Biochemist: How does a nanobody grip a surface that mixes water-loving acidic side chains with greasy helical ones? That is the problem at this site on a two-component system response regulator from Thiotrichales.

The target sequence, possibly a single domain, is: MPDSLRFVIADDESHIRNLLEIMVSSIGYEVVGLAEDGKQALQMYTDLQPDVLLLDINMPNMSGVDVLHEVITMNPSAIVIMLTSLNSLDIVRQCLGGGAKQYILKDNSIDNMRTILEEAILKNITAELL

The starting nanobody is: QVQLQESGGGLVQAGGSLRLSCAASGNVSNIKASGWYRQAPGKEREFVAGILPVGRAEYADSVKGRFTISRDNAKNTVYLQMNSLKPEDTAVYYCAVLLRLGAYTSGSKTYWGQGTQVTVSS

Predicted starting complex, target first:
């Protein structure tokens, strides 16, 4: 049987976590953790060892930027895809420079989010083949 | 932990077609991705096509529209259909899989087949 990629989704809004969980599962991947804040996200990353972390930037008690830094420090090859609302573009640029592989705007249609996610996964997983 | 067997290579005239197969055995439940690479004499190995278990595929620009990668999960086999072959497609073609190393690690390793020769004559 083919392997299922394993995801942790971190976002402080429950409707966003639920939407993304449905989307990831509909592609055929497994959601192994749902984190409500940055401390949970970091703990779940360590404990569950996911293939992909979907990571909200604007979390109130530990920012996604700080989580990204810790995850990349632990695993420079980590596949972290940032989740953002529109007016955080400067922070998104910083996150990409800090090791994030892609970003997704949370106001995109579900089809557009799916496309961006699938392209990011394909590129980063096939790069590991080299 | 996984063994790959390529087949389907050979000699073909320009404009012809070949279908390569890559049969995987062993620990096939942990394959994160599969792909085809090629290496011509005196050149570096280059990416041809890759496919994820969910079916999404990527191609090198040089083969888009001519080559198609596909998979048969029941047979643990990946195929490369090569149409409109050109002399510059002449190479040894390698199957590769990216294998997860364990249930509680994101670590992965690439396994390679031994290769199959494709020769396209003008």
């Amino acid at each position: 049987m083919p392997d299922s990629l394993r995801f942790v989704i971190a976002d402080d809004e429950s409707h966003i976590r639920n939407l993304l969980e449905i989307m990831v599962s509909s592609i055929g991947y497994e959601v192994v953790g749902l984190a409500e804040d940055g401390k949970q996200a970091l703990q779940m990353y360590t404990d569950l060892q996911p293939d992909v972390l979907l990571l909200d930037i604007n979390m109130p008690n530990m920012s996604g930027v700080d989580v990204l830094h810790e995850v990349i420090t632990m695993n420079p090859s980590a596949i972290v895809i940032m989740l953002t609302s529109l007016n955080s573009l400067d922070i998104v640029r910083q996150c990409l420079g800090g090791g994030a592989k892609q970003y997704i705007l949370k106001d995109n249609s579900i089809d557009n989010m799916r496309t961006i996610l699938e392209e990011a996964i394909l590129k980063n997983i096939t790069a590991e083949l080299l | 932990q996984v063994q790959l067997q390529e087949s389907g290579g050979g000699l073909v005239q320009a404009g012809g077609s070949l279908r390569l197969s890559c049969a995987a055995s062993g620990n096939v439940s942990n394959i994160k991705a599969s792909g085809w690479y090629r290496q011509a004499p005196g050149k570096e190995r280059e990416f041809v096509a890759g496919i994820l278990p969910v079916g999404r595929a990527e191609y090198a620009d040089s083969v888009k529209g001519r080559f198609t990668i596909s998979r048969d999960n029941a047979k643990n086999t990946v195929y490369l259909q090569m149409n409109s072959l050109k002399p510059e497609d002449t190479a040894v073609y390698y199957c590769a899989v990216l294998l997860r190393l364990g249930a509680y690690t994101s670590g992965s390793k690439t396994y390679w087949g031994q290769g199959t020769q494709v020769t396209v004559s003008s």

Structural biologist: The structures and binding effects here are all computed, not measured in a laboratory. Numbering runs sequentially along each chain, without an antibody scheme. Each trial edits the binder and is compared with the parent sequence, the best design so far.

Biochemist: Is binding worse or better with P to K at position 53 and R to Y at position 100?

Structural biologist: Far worse, by prediction. In CDR2, P53 only grazes target D3, while R100 in CDR3 forms salt bridges with target D3 and D51. The variant has no reliable docked structure. Losing that charge pairing is a plausible cause, but this trial cannot separate the edits.

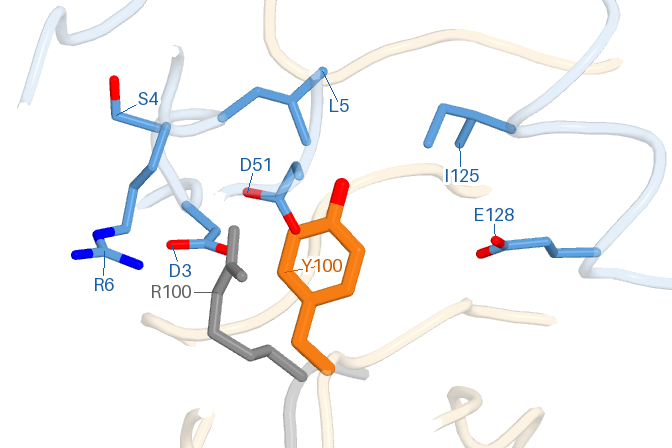
R to Y at position 100 near target D3, R6 and D51, overlaid on the parent pose, with the old side chain gray, the new one orange and target residues blue. Each close-up shows one of several predicted models, with close polar atoms joined by dashes; some don't hold up in repeat predictions, and the text doesn't count them.

Biochemist: If we swap in L to K at position 98, does the binder hold on any differently?

Structural biologist: Yes, its predicted hold weakens greatly. L98 in CDR3 rests against target E128 and L129, and with lysine no convincing complex emerges. Despite the nearby acid, this spot seems to suit a hydrocarbon side chain.

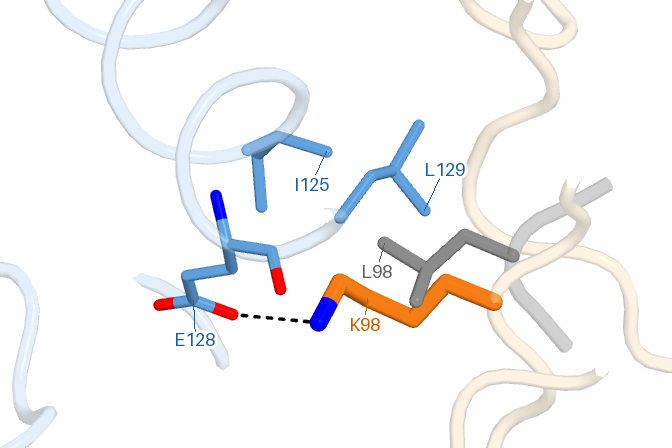
L to K at position 98, with target I125, E128 and L129.

Biochemist: Does R to Y at position 100, on its own, disrupt the association?

Structural biologist: Yes, severely in the model, which again finds no dependable pose. Neutral tyrosine cannot replace the salt bridges to target D3 and D51. These apparently outweigh any repulsion between R100 and the target's nearby R6.

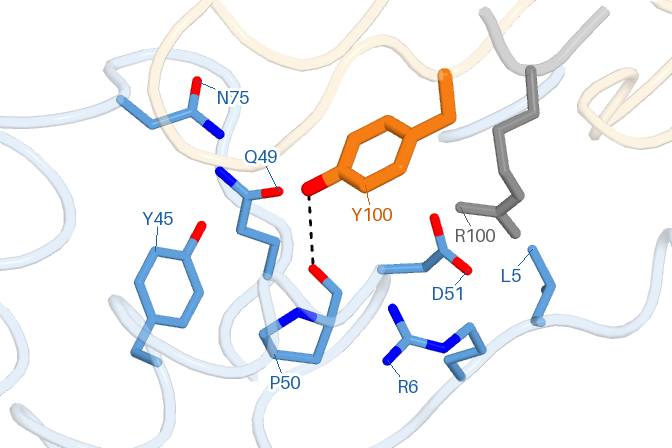
R to Y at position 100, with target L5, R6 and D51.

Biochemist: What's the outcome of N to K at position 30 with P to R at position 53?

Structural biologist: A large predicted reduction. N30 in CDR1 and P53 both skim target D3, so positive charges look inviting, yet the variant's placement is uncertain. Proline may help shape CDR2, though neither edit is isolated.

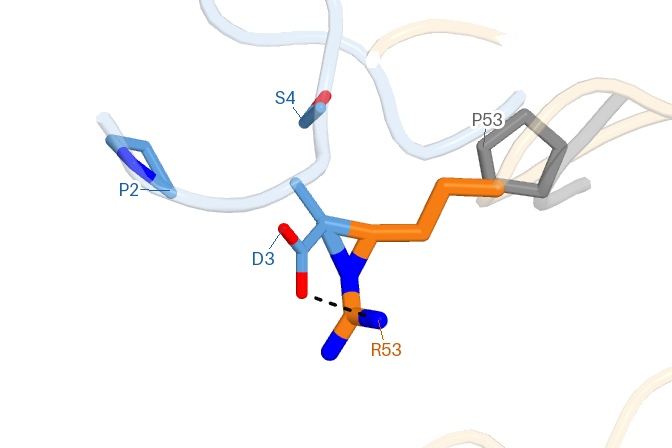
P to R at position 53, with target P2, D3 and S4.

Biochemist: Which direction does affinity move with T to R at position 105?

Structural biologist: Downward, in the prediction. Threonine and arginine at this CDR3 position both just brush target Q49, so the contacts don't explain the decline.

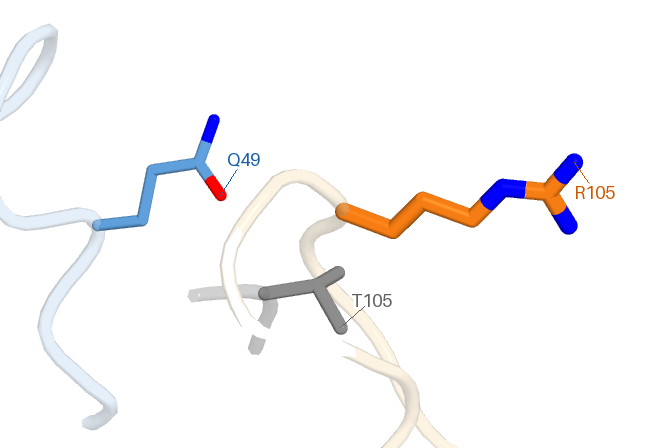
T to R at position 105, with target Q49.

Biochemist: Assess whether A to T at position 96 damages binding.

Structural biologist: It doesn't; predicted binding improves greatly, and this becomes the parent sequence. At the base of CDR3, either residue makes only marginal contact with target L129. The binder even loses the S29 backbone hydrogen bond to target D3, the K32 salt bridge to target E128 and the N73 contact with target P2. Branched threonine might steady the base of the loop, but the contacts don't account for the gain.

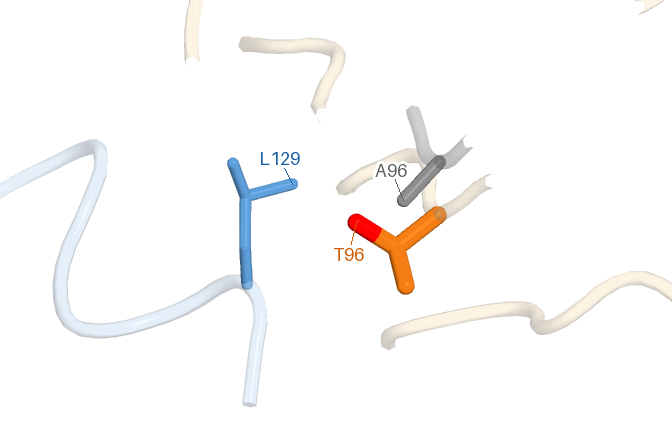
A to T at position 96, with target L129.

Biochemist: Is binding worse or better with V to I at position 54?

Structural biologist: Better, as modelled, so it joins the parent sequence. Valine in CDR2 lies against target G28 and Y29, whereas isoleucine rests on just Y29. Its extra carbon may fit the aromatic ring better, although other contacts slip, including binder K32 against target L5.

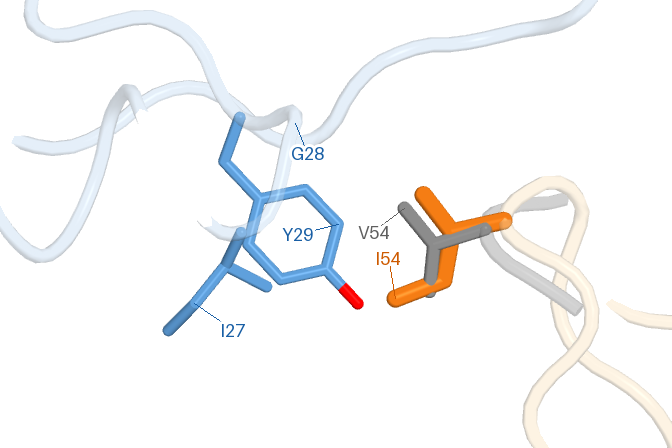
V to I at position 54, with target I27, G28 and Y29.

Biochemist: With N to V at position 30 and I to R at position 51, does the binder hold on differently?

Structural biologist: Yes, the computed hold is far weaker. V30 sits more closely against target D3 than asparagine does. In CDR2, R51 grazes target L122 as well as T126, which isoleucine already skims. Binder K32, L52 and R56 gain contacts, but R100 loses its salt bridge to target D3. That loss may matter, though I can't assign it to either edit.

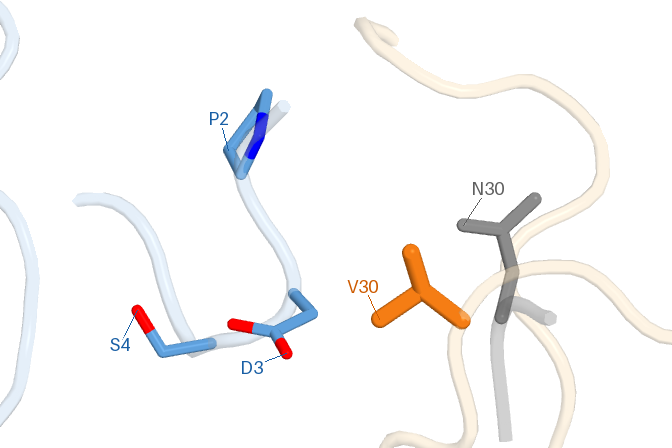
N to V at position 30, with target P2, D3 and S4.

Biochemist: Does L to F at position 52 with T to I at position 110 disrupt the association?

Structural biologist: Yes, the predicted disruption is large, leaving no trustworthy pose. L52 in CDR2 nestles against target L122 and I125. T110 in CDR3 touches target L129 and hydrogen-bonds to the backbone of E128. Phenylalanine may crowd the helix, and isoleucine has no hydroxyl for that bond; either could be responsible.

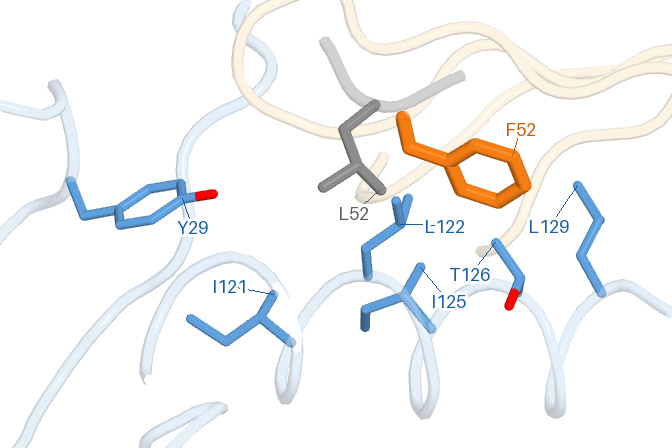
L to F at position 52, with target L122, I125 and T126.

Biochemist: What's the outcome of Y to W at position 104?

Structural biologist: A reduction in predicted binding. Tyrosine in CDR3 lightly meets target R6, L48 and Q49. Tryptophan leans on target Y45, Q49, M74 and N75 and hydrogen-bonds to the Y45 backbone. The richer contacts don't explain the result, though accommodating the larger ring may carry a cost.

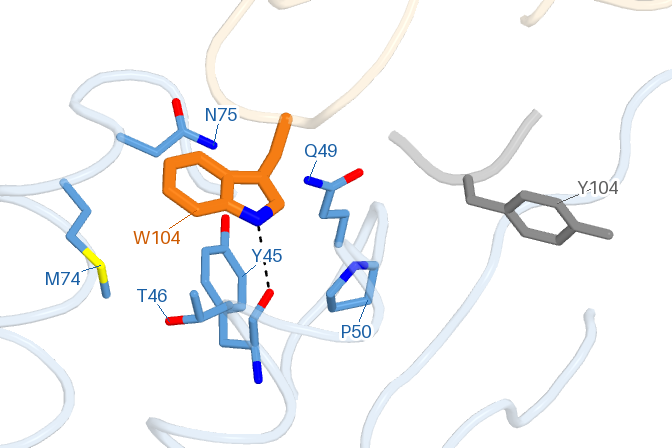
Y to W at position 104 near target Y45, Q49, M74 and N75, with the old binder overlaid on the new pose.

Biochemist: Which way does affinity move with L to E at position 98?

Structural biologist: Sharply downward, by prediction, with no settled binding geometry. Leucine lies against target E128, which could repel glutamate. But lysine also does badly here, so the likelier shared cause is replacing a nonpolar contact with a charge that is costly to strip of water.

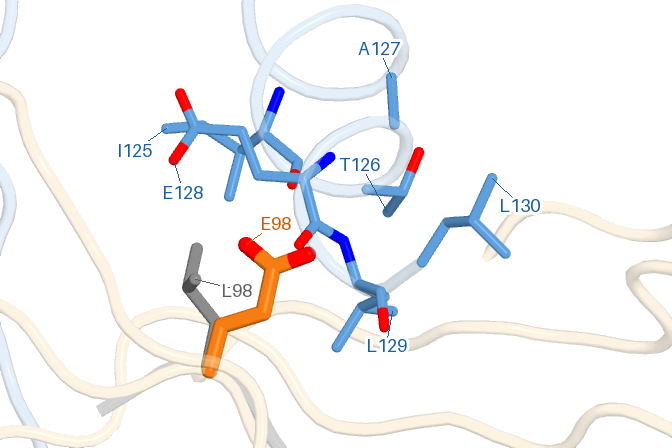
L to E at position 98 near target I125, E128 and L129, overlaid on the parent pose.

Biochemist: Assess whether T to N at position 110 damages binding.

Structural biologist: It doesn't; modelled binding is stable. Asparagine keeps the contact with target L129 and hydrogen-bonds to the backbone of L129 and L130 instead of E128, while binder T96 settles against L129. One small polar side chain seems able to replace another here. With no gain, the parent sequence stays.

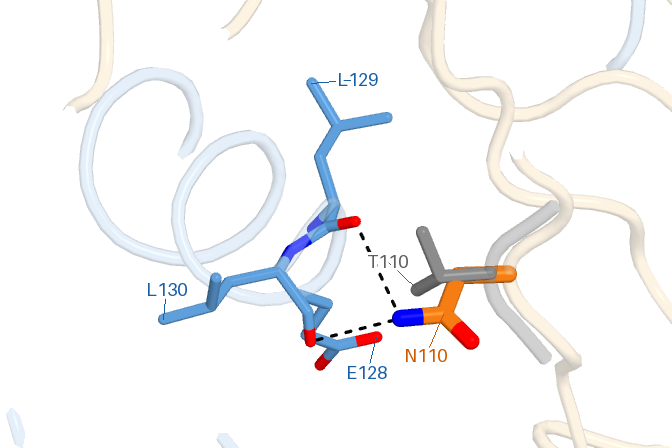
T to N at position 110, with target E128, L129 and L130.

Biochemist: Is binding worse or better with R to F at position 56 and S to R at position 106?

Structural biologist: Neither; the prediction is about the same, so neither edit is kept. In CDR2, F56 gives up the salt bridge to target E118 and lies against I27, E118 and L122. In CDR3, R106 trades a backbone hydrogen bond with target Q49 for hydrogen bonds to Y45 and contact with Y45, Q49 and P50. The edits could each be neutral or could cancel out.

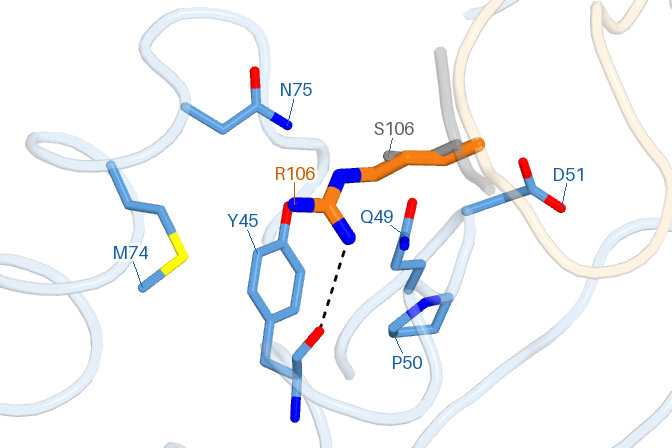
S to R at position 106, with target Y45, Q49 and P50.

Biochemist: If we swap in K to H at position 32, does the hold change?

Structural biologist: Yes, it is predicted to weaken drastically. K32 in CDR1 forms a salt bridge with target D51, and the histidine variant cannot be placed with confidence. Shorter and mostly uncharged at neutral pH, histidine probably cannot sustain that pairing.

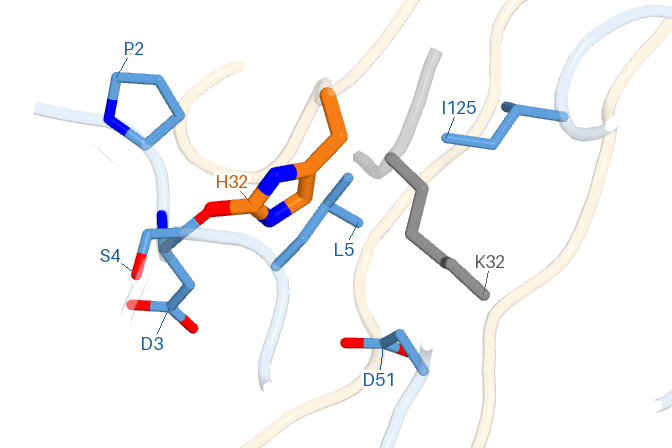
K to H at position 32, with target D3, L5 and D51.

Biochemist: Does N to R at position 30 with Y to R at position 104 disrupt the association?

Structural biologist: No, the model says association is promoted, and both edits enter the parent sequence. Like the residues they replace, R30 only skims target D3, and R104 target R6, L48 and Q49. Binder S29 regains its backbone hydrogen bond with target D3. That bond, or general attraction to an acidic target, might help, but neither edit can be credited alone.

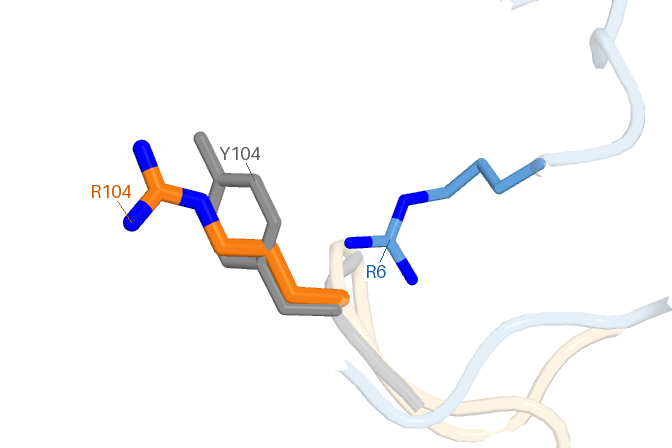
Y to R at position 104, with target R6.

Biochemist: What's the outcome of R to H at position 56?

Structural biologist: No meaningful predicted shift, so arginine stays. Histidine loses the salt bridge to target E118 but still touches that residue and adds L122. Together with the phenylalanine trial, this suggests that a ring against the helix can stand in for the charge.

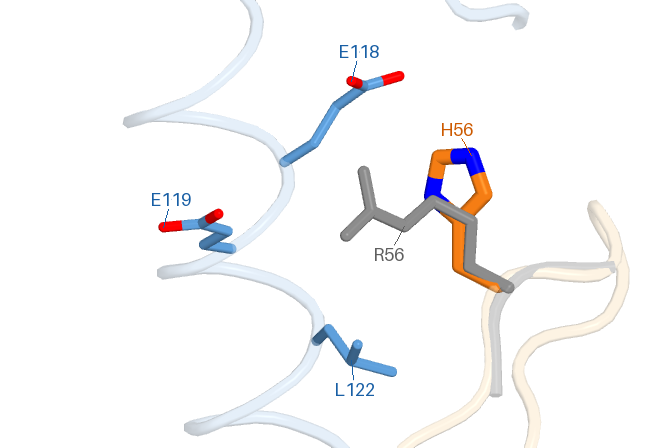
R to H at position 56, with target E118, E119 and L122.

Biochemist: Which design comes out best overall?

Structural biologist: The one combining N to R at position 30, V to I at position 54, A to T at position 96 and Y to R at position 104. It is predicted to bind far better than the start, with a confidently modelled interface.

Its sequence is: QVQLQESGGGLVQAGGSLRLSCAASGNVSRIKASGWYRQAPGKEREFVAGILPIGRAEYADSVKGRFTISRDNAKNTVYLQMNSLKPEDTAVYYCTVLLRLGARTSGSKTYWGQGTQVTVSS

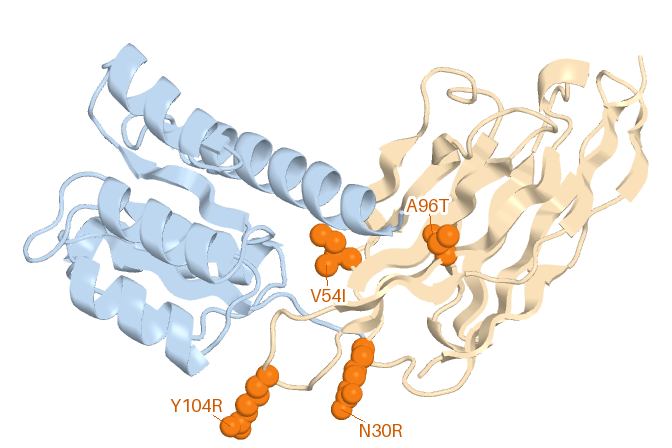
The final complex, with the target pale blue, the binder pale orange and side chains that differ from the start as orange spheres.

Biochemist: So what does this target want from a binder?

Structural biologist: The predictions favor long, positive side chains at binder positions 32 and 100, where K32 pairs with target D51 and R100 with D3 and D51. They also favor nonpolar contacts: binder L98 against target E128, I54 against Y29, and, less directly tested, L52 against L122 and I125. Binder A33, Y37 and W112 cover the target's terminal leucines, but are never varied.

Threonine is preferred to alanine at binder position 96, and the arginines at 30 and 104 help as a pair. Position 110 accepts threonine or asparagine, both able to bond to the target backbone, and position 56 need not be charged.

The predictions argue against either charge at position 98, histidine at 32, tyrosine at 100, tryptophan at 104 and arginine at 105. They also caution against judging an edit by its added contacts, since the largest computed gain comes from a residue that hardly reaches the target.